# Editing a minibinder against a bacterial LysR substrate-binding domain

Target, a bacterial LysR substrate-binding domain-containing protein: MFGYEIDMLVTPDPLFKKKLLFEPVFDYEQVLVVGKSHKLYGLDFITPFDLSKEILITYPVSIDRLDIFSQFMSPAGIYPKEHKMIENTDIMLQMVESGRGVAALPRWLVEEVSERFQVAPVALGAKRVQKQIYLGIRDNEAEIDYIRAFLHLAREKNNSLSTN

Starting binder, 69 residues: QKIRIYKLLPNVSVIVYDDPDEYGTFYLRFLNPKLSKEDALKILDFIIKFTVFSHDEDMINKIIEKAQQ

The predicted pose of the binder on its target:
Amino acid sequence: MFGYEIDMLVTPDPLFKKKLLFEPVFDYEQVLVVGKSHKLYGLDFITPFDLSKEILITYPVSIDRLDIFSQFMSPAGIYPKEHKMIENTDIMLQMVESGRGVAALPRWLVEEVSERFQVAPVALGAKRVQKQIYLGIRDNEAEIDYIRAFLHLAREKNNSLSTN
Amino acid sequence: QKIRIYKLLPNVSVIVYDDPDEYGTFYLRFLNPKLSKEDALKILDFIIKFTVFSHDEDMINKIIEKAQQ
């Protein structure tokens, strides 16, 4: 028999969509990324005001979709001195390492690259910026055994990652 | 608006609409989904990484290549 398709939406920003159900499947923390010689290096956390004099480097997307703006700086009415957009992650990290700006990335990524780049995470506020990745599933497909099994596996994996 | 399509596994494709108002957002398209646990775990690892790197073509290609091994 010719097959059928199932589409899952994957997003960190589950905006309302008709007939989709969103399930959170992974947790991560968004952090500031600084070079080892940066004045913010070694702090437990920063406030939005600490970023007002900084060059912030991000991927080339709307600031509404960037956690450091939407969840941290914009609610405080604080904006960086300059905002630069870089597509390539290695170039972004090279700029941060050399003191030419700061970035915002998931903590797990900063830890993975710390052997290759002299960069460090700093928490965004004392409360930290916690985020989730969601799967968007059509409401008429949510009870399919295959979908439920996949979601179960995702939650198990996420629980294992969170204990590290 | 550009559409990027990647073949992650023989029956799993990744569909990305290049939209500056969308970050870390993409579709997984499953054709006749019969996935082993091993393949499901590869997809889950891809999901975590792609939501960060969705605008970095070099990193995307590296992640996909690794998932196919």
């Amino acid at each position: 028999m010719f097959g059928y398709e199932i589409d899952m939406l994957v997003t960190p920003d589950p905006l309302f969509k008709k007939k989709l159900l969103f399930e959170p499947v992974f947790d991560y923390e968004q952090v500031l990324v600084v070079g080892k010689s940066h004045k913010l290096y070694g702090l437990d956390f920063i406030t939005p005001f600490d970023l007002s004099k900084e060059i912030l480097i991000t991927y080339p997307v709307s600031i509404d979709r960037l956690d450091i703006f939407s969840q941290f700086m914009s609610p405080a009415g604080i904006y960086p001195k300059e905002h630069k957009m870089i597509e390539n992650t290695d170039i972004m990290l090279q700029m941060v390492e050399s003191g030419r700006g700061v970035a915002a990335l998931p903590r797990w990524l900063v830890e993975e690259v710390s052997e290759r780049f002299q960069v460090a995470p700093v928490a965004l506020g004392a409360k930290r910026v916690q985020k989730q990745i969601y799967l968007g599933i059509r409401d008429n497909e949510a009870e399919i055994d295959y979908i439920r099994a996949f979601l179960h596996l995702a939650r198990e994996k996420n629980n294992s990652l969170s204990t590290n | 608006q550009k559409i990027r399509i990647y073949k992650l596994l023989p029956n799993v494709s990744v569909i990305v609409y290049d939209d500056p108002d969308e970050y870390g957002t993409f579709y997984l398209r499953f054709l006749n989904p019969k996935l082993s646990k091993e393949d499901a775990l590869k997809i889950l690892d891809f999901i975590i990484k792609f939501t960060v790197f969705s605008h970095d073509e070099d990193m995307i290609n590296k992640i996909i290549e690794k998932a196919q091994q």

The binder's third strand pairs with the target around M8 and V10, and its first helix lies against target F26, F150 and L153. Flanking binder loops reach target S62, R65 and E87 to T89. All structures and binding effects here are computed, not measured.

## Step 1: L28A, F53R

With L28A and F53R, the modelled complex seems far more loosely bound. Binder A28 keeps its backbone hydrogen bond but loses side-chain contact with target V10. R53 trades packing on target T89 for contact with W108 and a salt bridge to E112, which apparently cannot offset the lost hydrophobic surface.

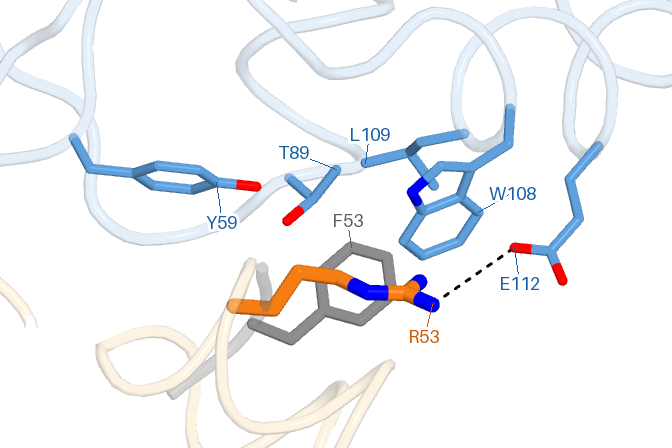
F53R near target T89, L109 and E112, with the old side chain gray, the new one orange and target residues blue. These views use one predicted model apiece and draw its polar contacts as dashes; the text counts only contacts that most of the models share.

## Step 2: I48R, V52Y, D56H

For the I48R, V52Y, D56H variant, we'd expect weaker binding than for the starting design. Binder R48 adds a salt bridge to target E112, while Y52 exchanges target W108 for Y59. H56 gives up the aspartate's hydrogen bonds to target T89, a plausible cost.

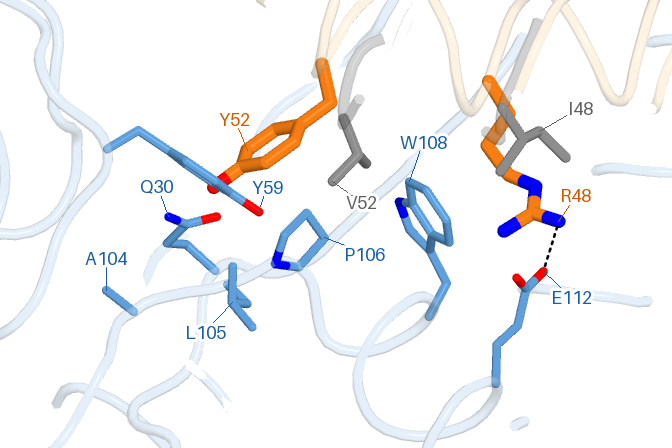
V52Y and I48R near target Y59, P106, W108 and E112.

## Step 3: F26N, Y27H, N32D

For the binder carrying F26N, Y27H and N32D, association is predicted to be disfavored relative to the start. Binder H27 still touches target L9, but polar N26 no longer packs against target V10. D32 loses the hydrogen bonds to target Y4, possibly loosening that end of the strand pairing.

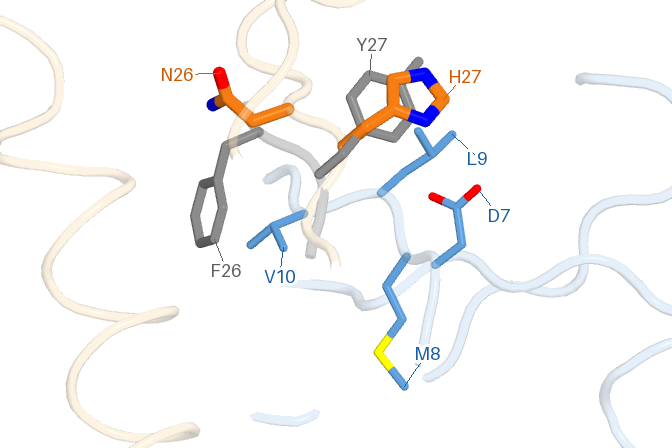
F26N and Y27H beside target D7, M8, L9 and V10.

## Step 4: N32D, I47F

The edits N32D and I47F impair predicted binding. Binder D32 again loses its hold on target Y4. F47 keeps the isoleucine's hydrophobic partners and adds target L135, but binder L28 slips off target V10, perhaps crowded by the ring.

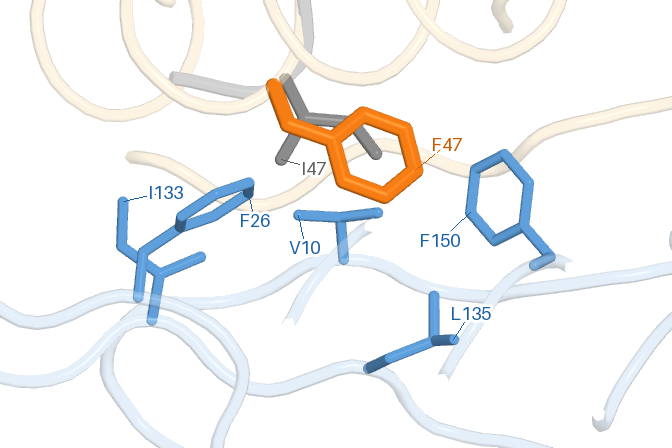
I47F among target V10, F26, L135 and F150.

## Step 5: A40M, I48L, T51P

With A40M, I48L and T51P, the modelled complex seems more tightly bound, and this becomes the best design so far. Binder A40 touched only target F150, whereas the long, flexible methionine also covers Y146, A149 and L153. L48 adds target L161, and P51 stays against target I133. Broader hydrophobic burial is a likely explanation, though no edit is tested alone. All three carry forward.

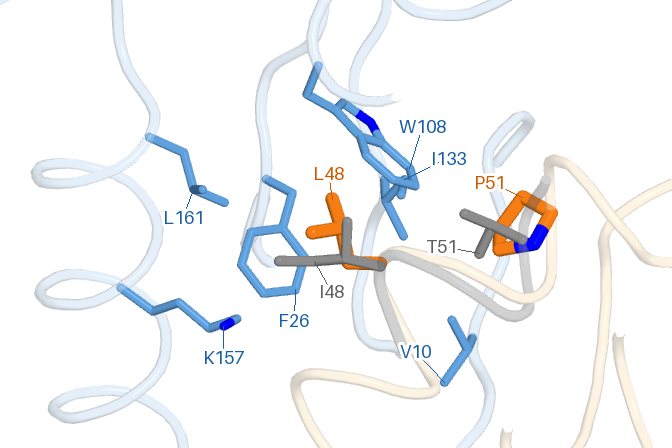
I48L and T51P near target F26, W108, I133 and L161.

## Step 6: V52E, D58N, M59Q

For the V52E, D58N, M59Q variant, we'd expect binding on par with the best design so far. Binder E52 keeps target P106 and adds Y59. N58 loses the hydrogen bond to target N88, while Q59 forms one with target D90, so the effects may cancel. The edits are not kept.

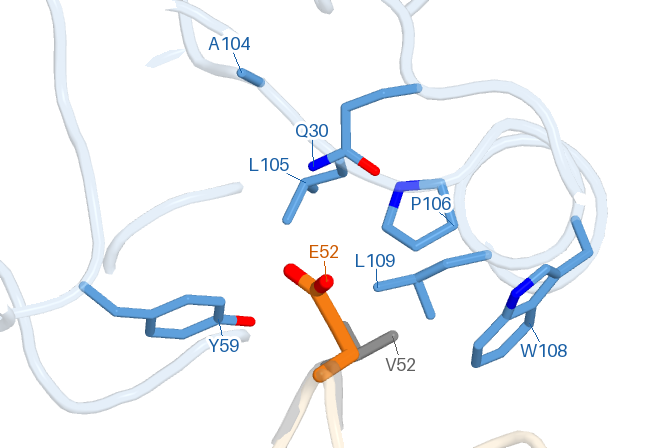
V52E near target Y59, P106 and W108.

## Step 7: E57F, D58N

With E57F and D58N, predicted association matches that of the step 5 design, which is retained. Binder F57 only grazes target E87, burying little of its ring. N58 again drops the hydrogen bond to target N88, suggesting that this bond is dispensable.

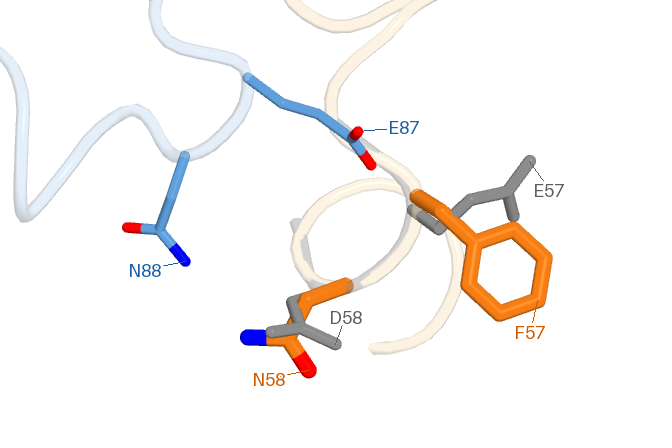
D58N and E57F beside target E87 and N88.

## Step 8: G24M, I47E, M59S

The binder receives G24M, I47E and M59S, and predicted binding is severely impaired. Binder M24 gains target P12, and S59 gives up only a marginal contact. E47 keeps target V10 but loses F26 and F150. Placing a carboxylate in this hydrophobic patch is probably the main penalty.

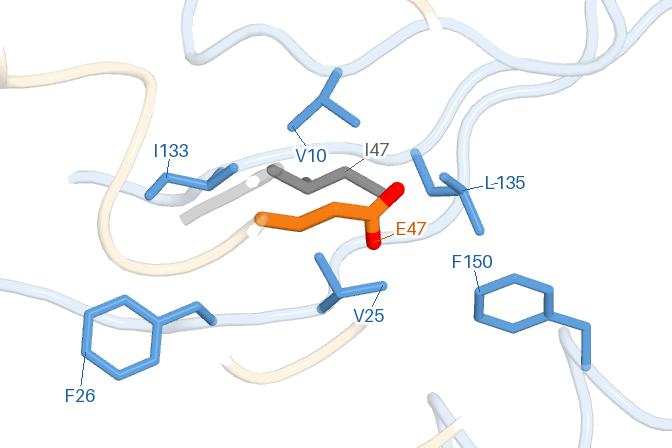
I47E among target V10, F26 and F150.

## Step 9: S13L, Y23P, H55G

With S13L, Y23P and H55G, the modelled complex seems about as tightly bound as the best design so far, which stands. Binder position 13 stays off the interface. P23 loses target V61, and G55 loses target P60 and V61, so packing on this loop appears to contribute little.

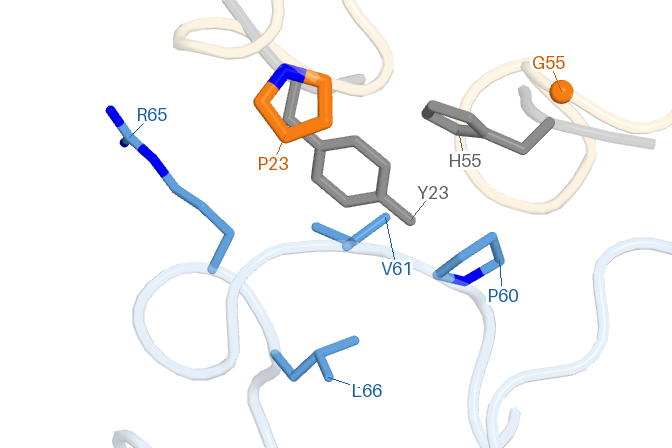
Y23P and H55G near target P60, V61 and R65.

## Step 10: F26M, K37T, V52W

For the F26M, K37T, V52W variant, we'd expect weaker binding than for the step 5 design. Binder M26 and T37 preserve their predecessors' contacts. W52 leaves target P106 for V10, T11, P12 and I133, while binder L48 loses target W108. The bulky indole may disturb neighboring packing.

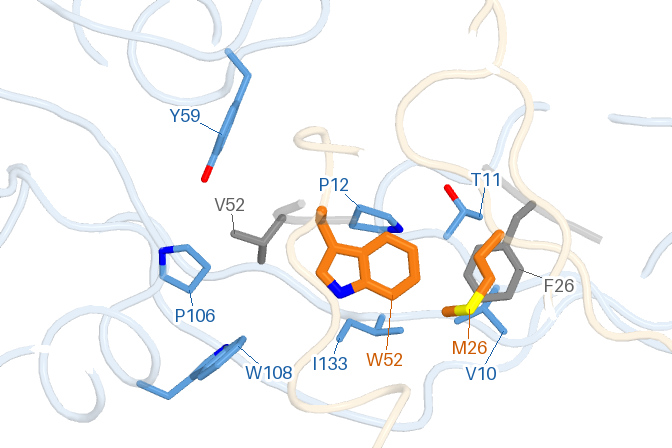
V52W and F26M near target V10, P12, P106 and I133.

## Step 11: P33A, D56N, K62H

For the binder carrying P33A, D56N and K62H, computed association is disfavored relative to the best design so far. Binder A33 loses target Y146, and H62 sheds a faint contact with target D90. N56 bonds to the backbone of target E87 instead of T89. As in step 2, this suggests that the carboxylate suits T89 better than its replacements do.

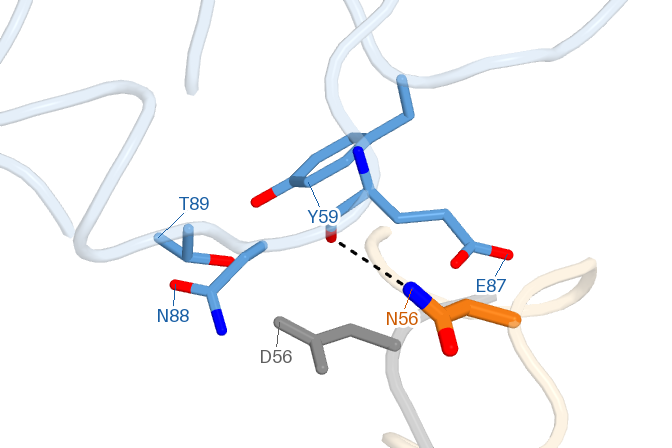
D56N beside target E87, N88 and T89.

## Step 12: G24F, Y27F, F30K

The edits G24F, Y27F and F30K sharply impair predicted binding, and the binder shifts on the target. Binder F24 finds no stable partner, while F27 keeps target I6 and L9 but loses F2. K30 retains a backbone hydrogen bond but loses the ring's packing on target D7, M8 and Y146, probably removing an anchor.

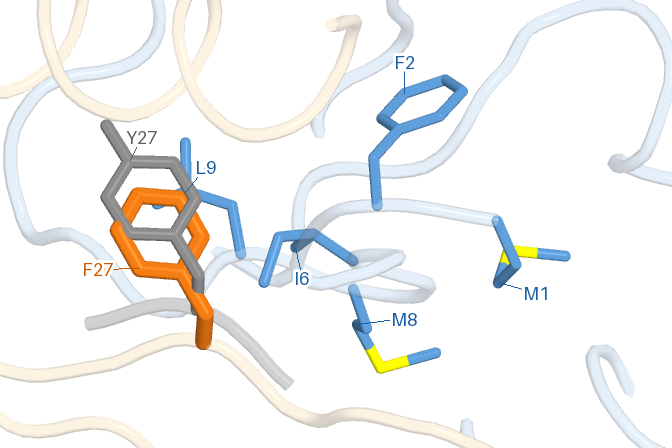
Y27F near target F2, I6 and L9.

## Step 13: P20E, L28H, L48F

With P20E, L28H and L48F, the modelled complex seems far more loosely bound, and the pose moves. Binder E20 loses the backbone bond to target R65, and F48 trades target W108 and L161 for K157. H28 abandons its pairing with target D7 and M8 for Y4 and E5, suggesting that the strand has slipped.

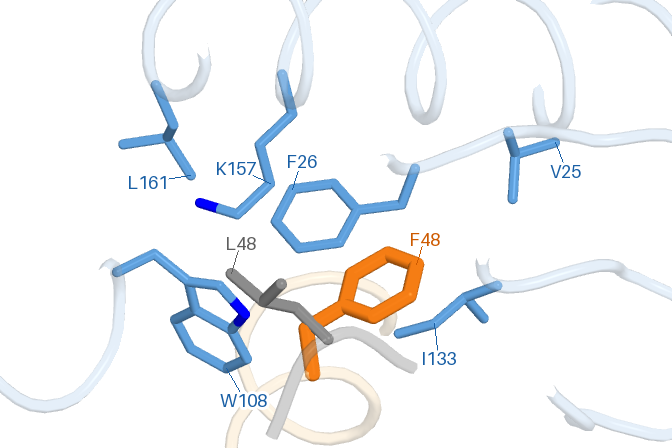
L48F near target F26, W108, K157 and L161.

## Step 14: I15M, L44F

For the I15M, L44F variant, we'd expect weaker binding than for the best design so far. Binder M15 makes firmer contact with target I6, and F44 adds target K157 to the leucine's partners. However, binder M40 loses target Y146, hinting that the larger ring alters how the helix sits.

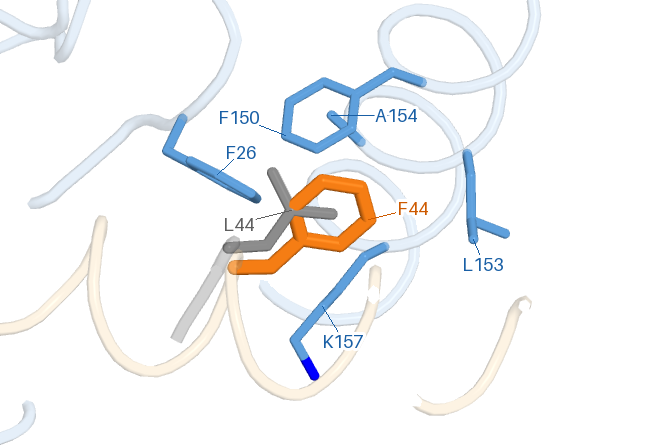
L44F against target F26, F150, L153 and K157.

## Step 15: R29Y, F30L

For the binder carrying R29Y and F30L, computed association is strongly disfavored relative to the step 5 design. Binder Y29 touches target Y4 and E5 but cannot keep the salt bridge to E5. L30 holds target Y146 but loses M8. The pose shifts, as with K30, suggesting that the phenylalanine helps seat the strand.

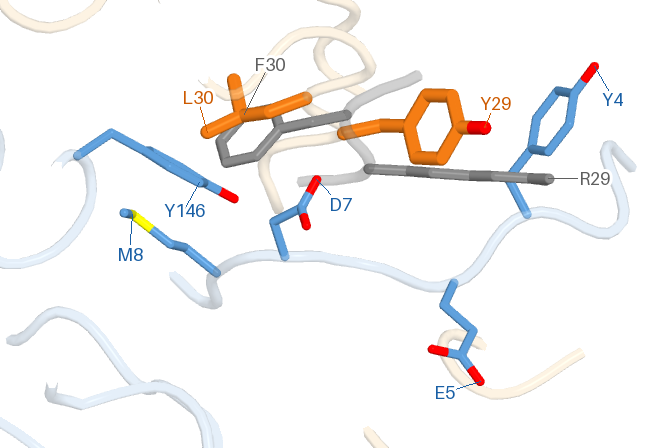
F30L and R29Y near target E5, M8 and Y146.

## Step 16: E22Q, L44F

The binder is changed by E22Q and L44F, and predicted binding suffers. Binder position 22 has no lasting target contact before or after. F44 again reaches target K157 while binder M40 loses target Y146. The repeat with a different companion edit strengthens the inference that phenylalanine fits poorly here.

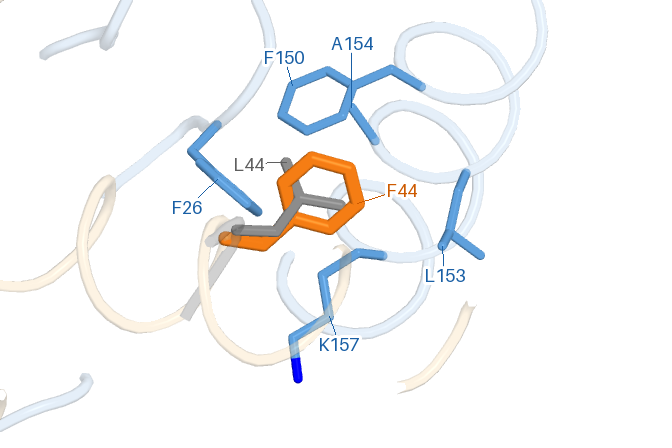
L44F beside target F150, L153, A154 and K157.

## Step 17: F50A, M59Q

With F50A and M59Q, the modelled complex seems more tightly bound than the step 5 design, and both edits are kept. Binder position 50 stays off the target, and Q59, like the methionine, only brushes target T89 and D90. Elsewhere, binder P20 and D21 gain hydrogen bonds to target S62 while some contacts with R65 disappear. The edited residues' own contacts do not explain the gain.

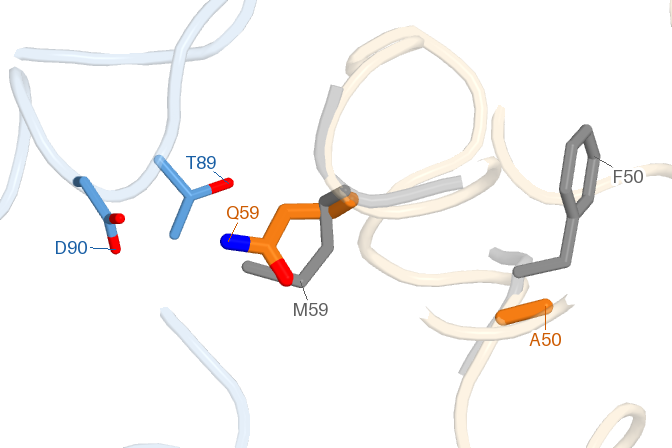
M59Q and F50A, with target T89 and D90.

## The final design

The step 17 design is the best overall. It carries A40M, I48L, F50A, T51P and M59Q, has a confidently modelled interface and is predicted to bind far better than the start.

Final binder: QKIRIYKLLPNVSVIVYDDPDEYGTFYLRFLNPKLSKEDMLKILDFILKAPVFSHDEDQINKIIEKAQQ

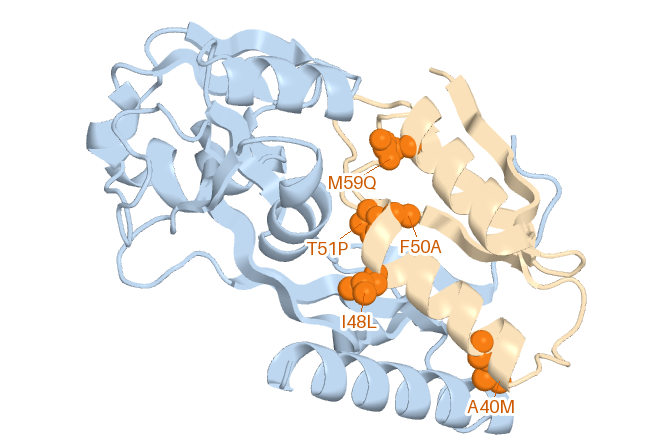
The final complex, with the target pale blue, the binder pale orange and side chains that differ from the start as orange spheres.

## What the target wants

The predictions favor a binder strand paired with target D7, M8 and V10, with hydrophobic L28 and aromatic F30 covering M8, V10 and Y146. Along the binder's first helix, they favor aliphatic side chains: M40 across target Y146, A149, F150 and L153, L44 and I47 against target F26 and F150, and L48 reaching target L161. In the following loop, they favor a compact residue at 52, F53 on target T89 and L109, and D56 hydrogen-bonded to target T89. Binder positions 23, 55, 57 and 58 appear more tolerant.

The predictions disfavor variants with charge at binder positions 30, 47 or 53, aromatic bulk at 44, 47, 48 or 52, or replacements for L28, F30, N32 or D56. Because the edits come in groups, these assignments remain inferences. Extra contacts or a new salt bridge to target E112 do not by themselves ensure stronger predicted binding.